# Designing a nanobody against a 4Fe-4S binding protein

Target, a 4Fe-4S binding protein from Actinomycetota: MSKDYAFSHDPKRCIKCYTCEIACKQWRGIDPGAFKLRRVYEVTTGSFPQVTRTFHSIACMHCPDAPCIPACSPGAISKNPADGIVRVDASKCNGCRECLEACPFSVPAFDSDGIMHLCDLCADRLAYGKQPICVEACPTHALRWRLSEKGCG

Starting nanobody, numbered sequentially along the chain: QVQLQESGGGLVMTGGSLRLSCAVSGRTHETYIVAWFRQAPGKEREFVSGMVFVINLTYSADSVKDRFTISRDKTKNTVYLQMNSLKPEDTAVYYCAAQTEPYEYYLGSEDFYDYWGQGTQVTVSS

The two are predicted to dock like this:
């Protein structure tokens, strides 16, 4: 049985603090700027003055049948069945961006050299029995994760 | 550089159904919101239904939320508006519109949509 991890995010608990983005960048040594693996989106619905705002924190969901894998013709993207983590081999990536087109969450992120990167579930933290840094850092527990028997959804 | 082309409009009886299509081309992987607006003669253009691609969130105006459904076929780069239980007051020119800025999404106001289609006429007869 392959392992499948799932992030979940409760917009009702989210306070738009961006701590999840910042924690992820600091843990992975990512400089300030547009390149990021976890992104908070703000969505406004309704018409002024009756509007509603919700906030959504999104990163790679490590899908069971990840559509980015077959979309990557150089074979740079794979999922390890032992830990369920979708990973990118940077040495094989040609920067074609087909994975971005294939991902239902548009989470593939491209660095200044055009190489694709994904969240890796903070695999180094998981090895020590700790949860991903973004989940750890979320002050309202709007962002959660767990081993899931279900696919992306 | 996003282009939008509506289709599927026409004449339909009260109680009938139509499905509108919005074909999206150009910088399709950077299109973040597609929404439908409509304008009846002598009326202001109003929001009907919209979809935020990255989070797969849909939102529809209260007047249509029980009757209209927005959906997307990513392989065809097409957004659909399924209109059921149509009424004469649904008669309008229907427009597809897109927002491509990634920082903040605002579904309900036409001022935030950068790209617009030419429109397709829907007429609902008694």
């Amino acid at each position: 049985m392959s392992k499948d991890y799932a992030f979940s995010h409760d917009p009702k608990r989210c306070i738009k603090c961006y701590t999840c983005e910042i924690a992820c960048k600091q843990w992975r040594g990512i400089d300030p700027g547009a390149f990021k693996l976890r992104r908070v989106y703000e969505v406004t619905t309704g018409s002024f003055p009756q509007v509603t705002r919700t906030f959504h924190s999104i990163a790679c969901m490590h899908c069971p049948d990840a559509p980015c894998i077959p979309a990557c013709s150089p074979g740079a993207i794979s999922k390890n069945p032992a830990d369920g983590i979708v990973r990118v081999d940077a040495s094989k990536c040609n920067g074609c961006r087909e994975c971005l087109e294939a991902c239902p969450f548009s989470v593939p992120a491209f660095d200044s050299d055009g190489i694709m990167h994904l969240c890796d579930l903070c695999a180094d933290r998981l090895a020590y029995g700790k949860q991903p840094i973004c989940v750890e850092a979320c002050p309202t527990h709007a962002l959660r994760w767990r081993l899931s028997e279900k696919g992306c959804g | 550089q996003v282009q939008l082309q509506e289709s599927g409009g026409g004449l339909v009886m009260t109680g009938g159904s139509l499905r509108l299509s919005c074909a999206v081309s150009g910088r399709t992987h950077e299109t973040y919101i597609v929404a439908w607006f409509r304008q009846a003669p002598g009326k202001e253009r109003e929001f009907v239904s919209g979809m935020v691609f990255v989070i797969n969130l849909t939102y529809s105006a209260d007047s249509v939320k029980d009757r209209f459904t927005i959906s997307r076929d990513k392989t065809k780069n097409t957004v659909y508006l399924q209109m059921n239980s149509l009424k004469p007051e649904d008669t309008a020119v229907y427009y597809c519109a897109a927002q491509t800025e990634p920082y903040e999404y605002y579904l309900g106001s036409e001022d935030f949509y950068d790209y617009w289609g030419q429109g397709t006429q829907v007429t609902v007869s008694s």

All structures and effects on binding described here are computed, and none has been tested experimentally.

## Variant 1

How does Thr28Gly/Ile55Val/Tyr105Glu fare against the target compared with the starting design?

It is predicted to fare worse, with no reliable binding arrangement. In the starting binder, Ile55 in CDR2 rests on target His56 and Ile58. Tyr105 in CDR3 lies against target Tyr41 and Val43 and forms backbone hydrogen bonds with Glu42 and Thr44, while Thr28 in CDR1 has no lasting contact. Glutamate may suit the nonpolar site at 105 poorly, but the three replacements cannot be separated.

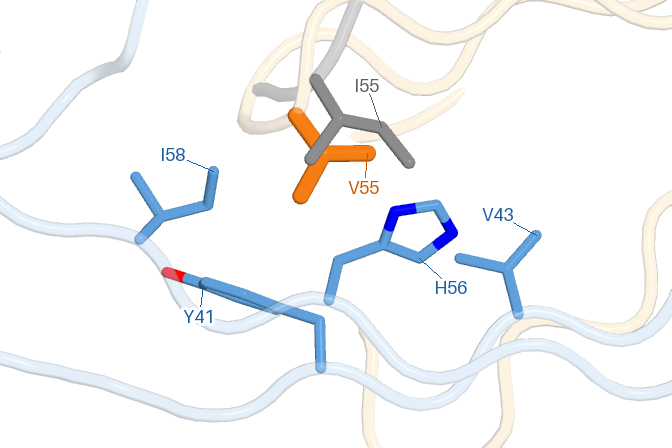
Ile55Val near target Tyr41, Val43, His56 and Ile58, with the old side chain gray, the new one orange and target residues blue. Throughout, dashed lines are the polar contacts of just the one model drawn; a bond that most other predictions lack is treated as absent in the text.

## Variant 2

What happens to binding when the binder carries Phe53Asp/Ile55Ala/Tyr105His?

Predicted binding deteriorates, and the model cannot place the binder with confidence. Phe53 in CDR2 only grazed target Pro104, whereas Ile55 and Tyr105 made firmer contacts. All three replacements remove nonpolar surface, a plausible shared cause.

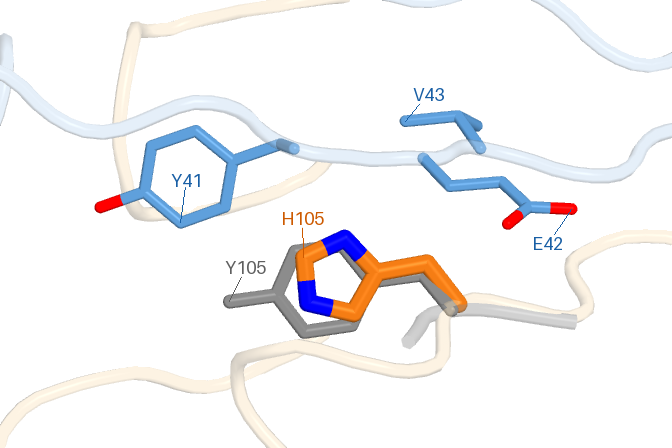
Tyr105His near target Tyr41, Glu42 and Val43.

## Variant 3

Should Leu57Pro be expected to leave binding intact, or change it?

The prediction is a change for the worse, with no dependable docking. Binder Leu57 only brushed target Val43 and His56, so lost contacts explain little. Proline restricts the backbone and lacks an amide hydrogen, which may distort CDR2.

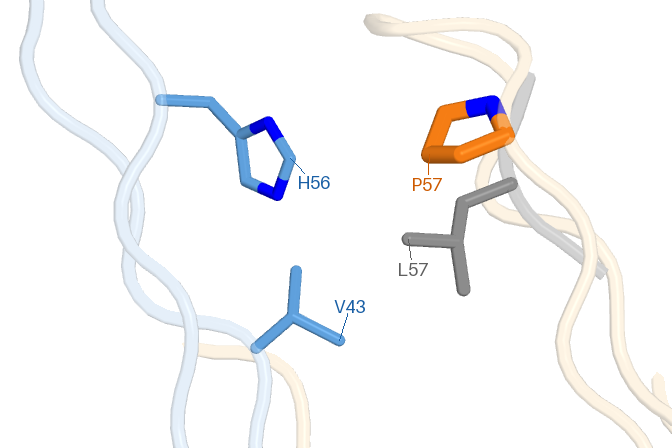
Leu57Pro near target Val43 and His56.

## Variant 4

How does Ile55Gln/Glu104Arg/Tyr105Ile compare with the working design?

It is predicted to fare far worse, and its placement is uncertain. Binder Glu104 in CDR3 sat beside the like-charged target Glu42, so arginine could in principle help. Any benefit may be outweighed by putting a polar amide against target His56 and Ile58, or by reshaping position 105.

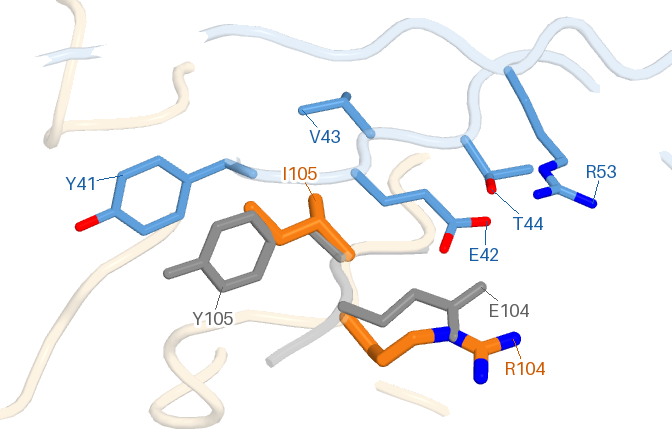
Tyr105Ile and Glu104Arg near target Tyr41, Glu42, Val43, Thr44 and Arg53.

## Variant 5

What does His29Arg/Phe53Tyr/Tyr59Ser do to binding?

Predicted binding stays about level. Binder His29 in CDR1 leaned on target Glu101, and arginine keeps that contact while adding salt bridges to Glu98 and Glu101. Tyr53 grazes target Pro104 as phenylalanine did. Ser59 in CDR2 retains tyrosine's contact with target Thr45 but no longer reaches Gly46, so gains and losses may cancel.

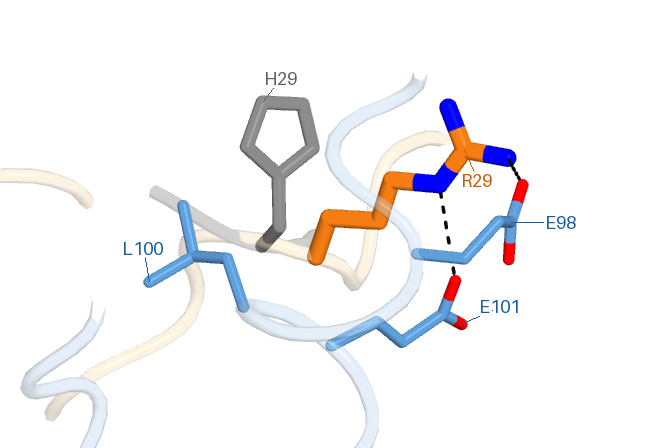
His29Arg near target Glu98, Leu100 and Glu101.

## Variant 6

Is Val52Tyr likely to preserve binding or alter it?

It is predicted to worsen binding, leaving no trustworthy model of the complex. Binder Val52 in CDR2 made only glancing contact with target Val43. The much larger ring may crowd the loop or the interface.

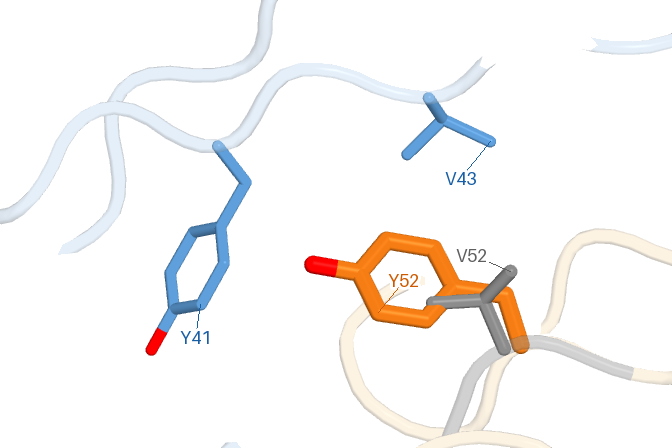
Val52Tyr near target Tyr41 and Val43.

## Variant 7

How does Ile55Thr fare against the target?

It is predicted to fare about equally. The smaller threonine keeps target His56 but loses Ile58. Elsewhere, binder Thr28 and Tyr103 gain hydrogen bonds to target Glu101 and Arg39, respectively, and binder Tyr59 meets target Val43, perhaps compensating.

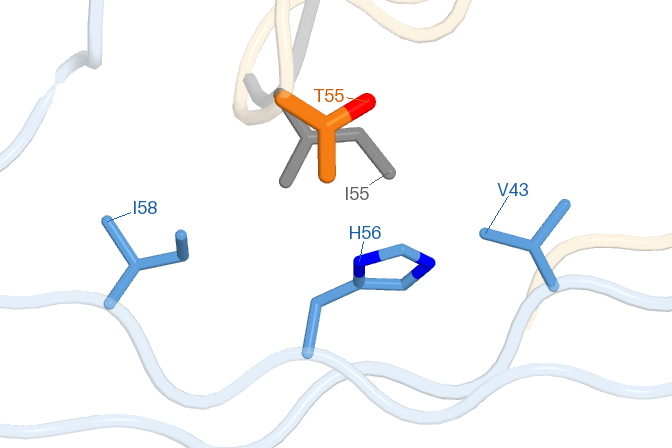
Ile55Thr near target Val43, His56 and Ile58.

## Variant 8

What happens to binding with Ile55Leu?

Predicted binding improves, and this becomes the working design. Leucine keeps target His56 and Ile58 and also reaches Tyr41. Binder Tyr103 in CDR3 now settles against that same tyrosine and forms a backbone hydrogen bond with target Glu42. Moving the side chain's branch one carbon outward seems to let both loops fit more closely.

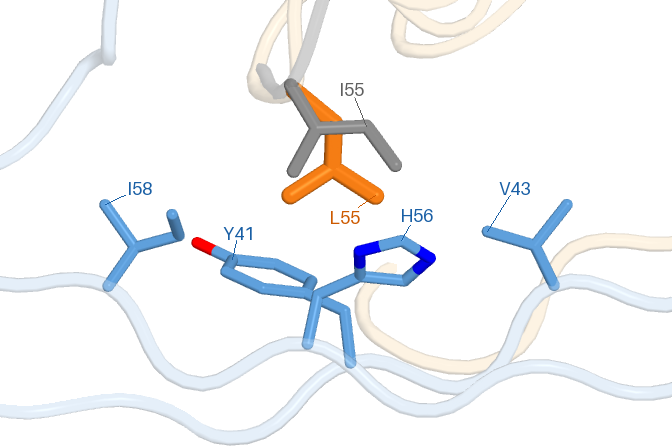
Ile55Leu near target Tyr41, Val43, His56 and Ile58.

## Variant 9

Should Tyr105Arg be expected to leave binding intact?

No, predicted binding changes for the worse. Tyrosine covered target Tyr41 and Val43 and bonded through its backbone to Glu42 and Thr44, whereas arginine only skims the latter two. Binder Tyr103 also loses its new contacts. A flexible, charged side chain here apparently loosens CDR3 from the target strand.

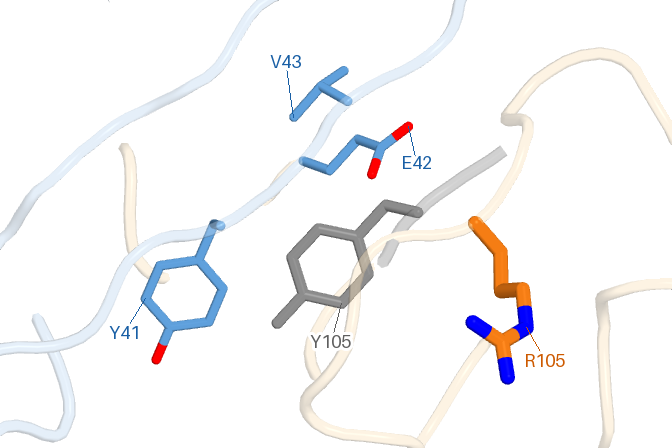
Tyr105Arg near target Tyr41, Glu42 and Val43.

## Variant 10

How does Leu55Phe compare with the working design?

It is predicted to fare worse. Phenylalanine keeps leucine's contacts with target Tyr41, His56 and Ile58 and adds Val43, while binder Tyr103 gains a hydrogen bond to target Arg39. These contacts do not explain the decline, though the rigid ring may fit less comfortably.

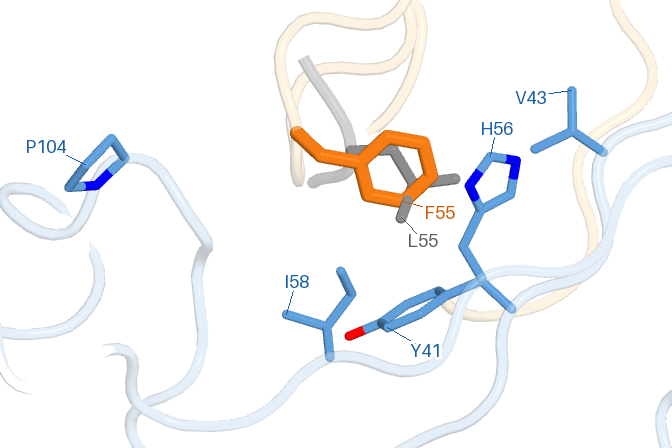
Leu55Phe near target Tyr41, Val43, His56, Ile58 and Pro104.

## Variant 11

What happens to binding when the binder carries Glu104Asn/Tyr105His/Leu107His?

Predicted binding deteriorates sharply, with no convincing placement. Binder Leu107 in CDR3 lay against target Thr45 and formed a backbone hydrogen bond with Thr44. Asparagine removes the repulsion from target Glu42, but two polar histidines may unsettle the segment that pairs with this strand.

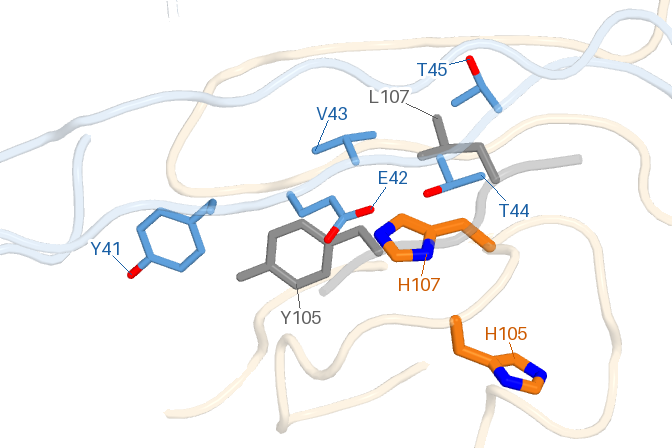
Leu107His and Tyr105His near target Tyr41, Glu42, Val43, Thr44 and Thr45.

## Variant 12

Should Val34Met/Val54Ala/Leu107Thr be expected to change binding?

Yes, it is predicted to be far worse, and the docking is unreliable. Binder Val34 in CDR1 had no persistent target contact, but Val54 in CDR2 rested on target Tyr41 and Leu107 on Thr45. Shrinking both may strip away useful packing, although methionine could also disturb the fold.

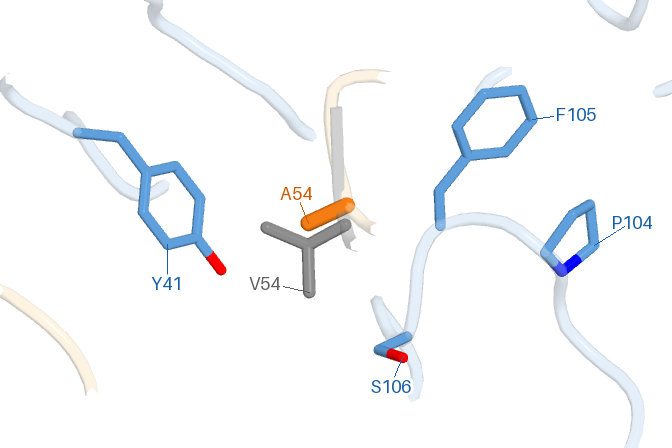
Val54Ala near target Tyr41, Pro104, Phe105 and Ser106.

## Variant 13

How does Asn56Gln/Glu104Lys/Tyr105Val fare against the target?

It is predicted to fare better and becomes the working design. In CDR2, the longer Gln56 reaches target Phe105 where asparagine had no steady partner, and binder Val54 gains target Ser106. Lys104 lies against target Glu42, replacing a like charge with an opposite one. Val105 gives up target Tyr41 but keeps Val43 and both backbone hydrogen bonds, consistent with valine's preference for strands. No single replacement can be credited.

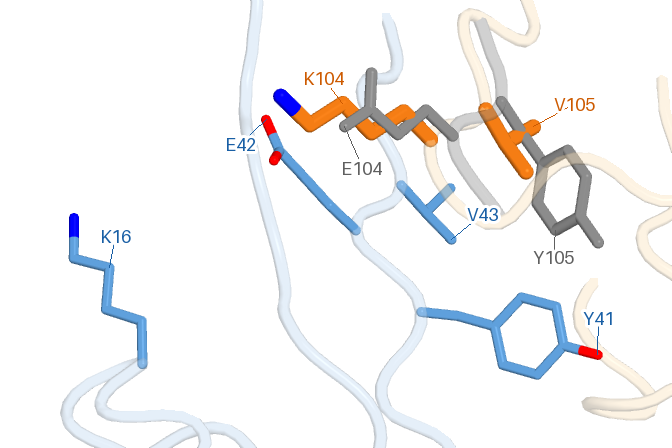
Tyr105Val and Glu104Lys near target Lys16, Tyr41, Glu42 and Val43.

## Variant 14

What does Tyr32Gly/Glu101Asn/Asp114Lys do to binding?

Predicted binding improves, and all three replacements are carried forward. None of these binder positions held a steady contact before, and only Asn101 in CDR3 now brushes the target, at Tyr41 and Ser106. In CDR1, Arg27 gains a salt bridge with target Glu98, and Thr28 a backbone hydrogen bond to target Glu101. Meanwhile, binder Val54, Leu55 and Gln56 lose target Ser106, Ile58 and Phe105, respectively.

The benefit seems indirect. Gly32 may free CDR1 to shift, and the two CDR3 replacements make the binder more positive, which could suit the target's glutamates.

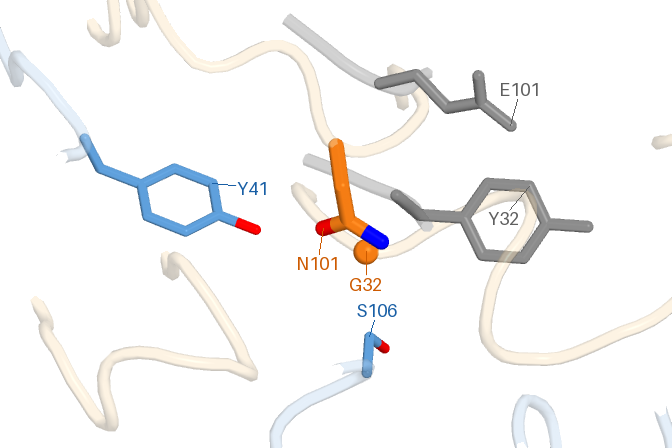
Glu101Asn and Tyr32Gly with target Tyr41 and Ser106.

## Variant 15

Is Val105Phe/Phe112Tyr/Lys114Asp likely to preserve binding or alter it?

The prediction is a change for the worse. Binder Phe105 keeps valine's contacts and adds target Tyr41, while CDR3 positions 112 and 114 still have no steady partner. Binder Leu55 and Gln56 regain target Ile58 and Phe105, but the recent bonds from Arg27 and Thr28 disappear, as does Leu57's contact with target Val43. Those losses may matter more, though which replacement causes them is unresolved.

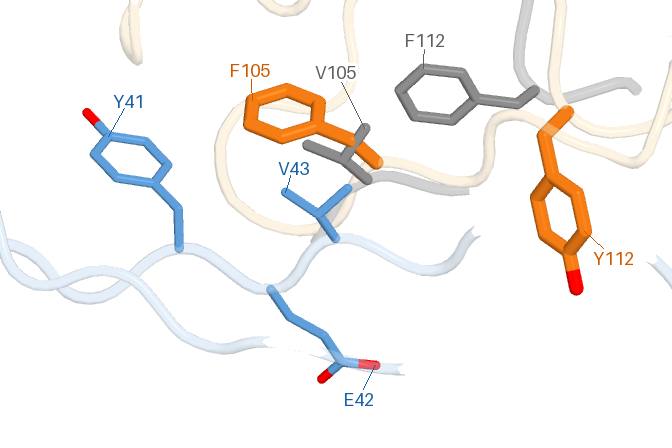
Val105Phe and Phe112Tyr with target Tyr41, Glu42 and Val43.

## Variant 16

How does Phe53Val/Leu55Tyr/Leu107Glu compare with the working design?

It is predicted to fare far worse, with no credible docked structure. Binder Phe53 only grazed target Pro104, but Leu55 nestled against Tyr41 and His56, and Leu107 against Thr45. A bulky ring at 55 echoes the unfavorable phenylalanine, and a charge at 107 may disrupt packing along the strand.

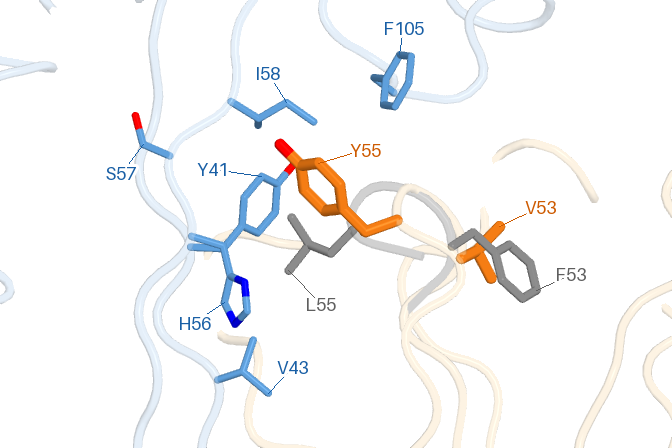
Leu55Tyr and Phe53Val, laid onto the earlier design's pose, near target Tyr41, Val43, His56, Ser57, Ile58 and Phe105.

## Variant 17

What happens to binding with His29Ser/Val54Pro/Val105Tyr?

Predicted binding stays about level, so the working design is kept. Ser29 retains the backbone hydrogen bond to target Glu101 but loses histidine's side-chain bond and its contact with Leu100. Pro54 covers target Tyr41 and Phe105 as valine did, and Tyr105 adds Tyr41 to the existing contacts. New hydrogen bonds from binder Gln56 and Lys74 to the target backbone may offset contacts lost by binder Thr28 and Tyr59.

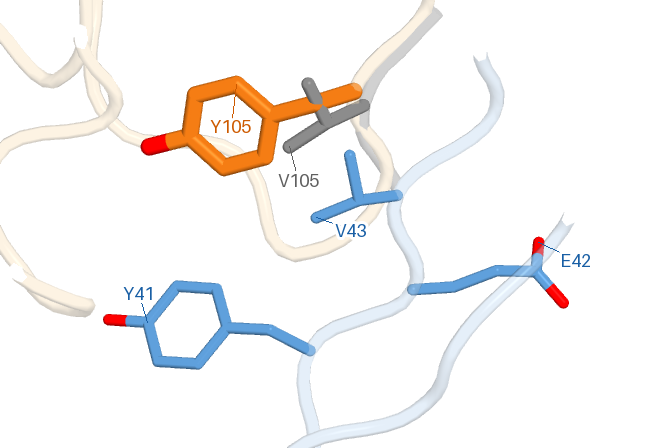
Val105Tyr near target Tyr41, Glu42 and Val43.

## The resulting design and the target's preferences

The best design is variant 14, which carries Tyr32Gly/Ile55Leu/Asn56Gln/Glu101Asn/Glu104Lys/Tyr105Val/Asp114Lys. It has a confidently modeled interface and is predicted to bind far better than the starting nanobody.

Its sequence is: QVQLQESGGGLVMTGGSLRLSCAVSGRTHETGIVAWFRQAPGKEREFVSGMVFVLQLTYSADSVKDRFTISRDKTKNTVYLQMNSLKPEDTAVYYCAAQTNPYKVYLGSEDFYKYWGQGTQVTVSS

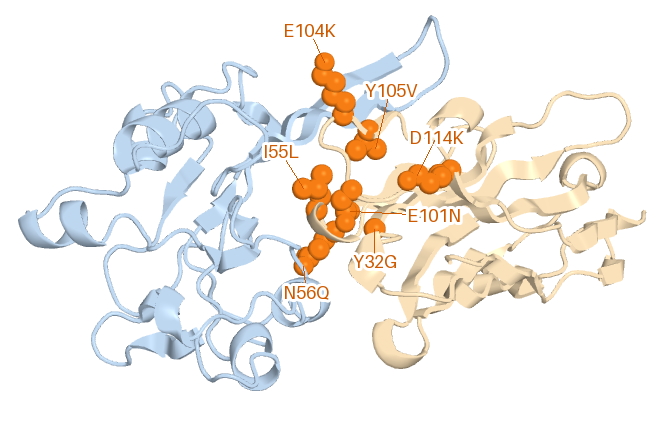
The final complex, with the target pale blue, the binder pale orange and side chains that differ from the start as orange spheres.

The predictions favor a CDR3 that pairs with the target strand, with binder Tyr103, Val105 and Leu107 forming backbone hydrogen bonds to target Glu42 and Thr44. Tyr103 also covers target Lys36, Arg39 and Tyr41, and binder Tyr106 rests on Thr44. Valine or tyrosine suits position 105, and every variant replacing Leu107 fares far worse, though always alongside other replacements.

In CDR2, they favor medium-sized nonpolar side chains at 54, 55 and 57 against target Tyr41, Val43, His56 and Phe105, with Leu55 the best-supported choice. Binder Tyr59 extends the contact to target Thr45 and Gly46.

Positive charge and hydrogen-bond donors appear to suit the target's glutamates. Binder Arg27, Thr28 and His29 engage the helix bearing target Glu98 and Glu101, and Lys104 removes a like charge beside Glu42, though its benefit was never isolated.

The predictions argue against arginine at binder position 105, an aromatic ring at 55, tyrosine at 52, proline at 57 and, more tentatively, polar or charged side chains at 107.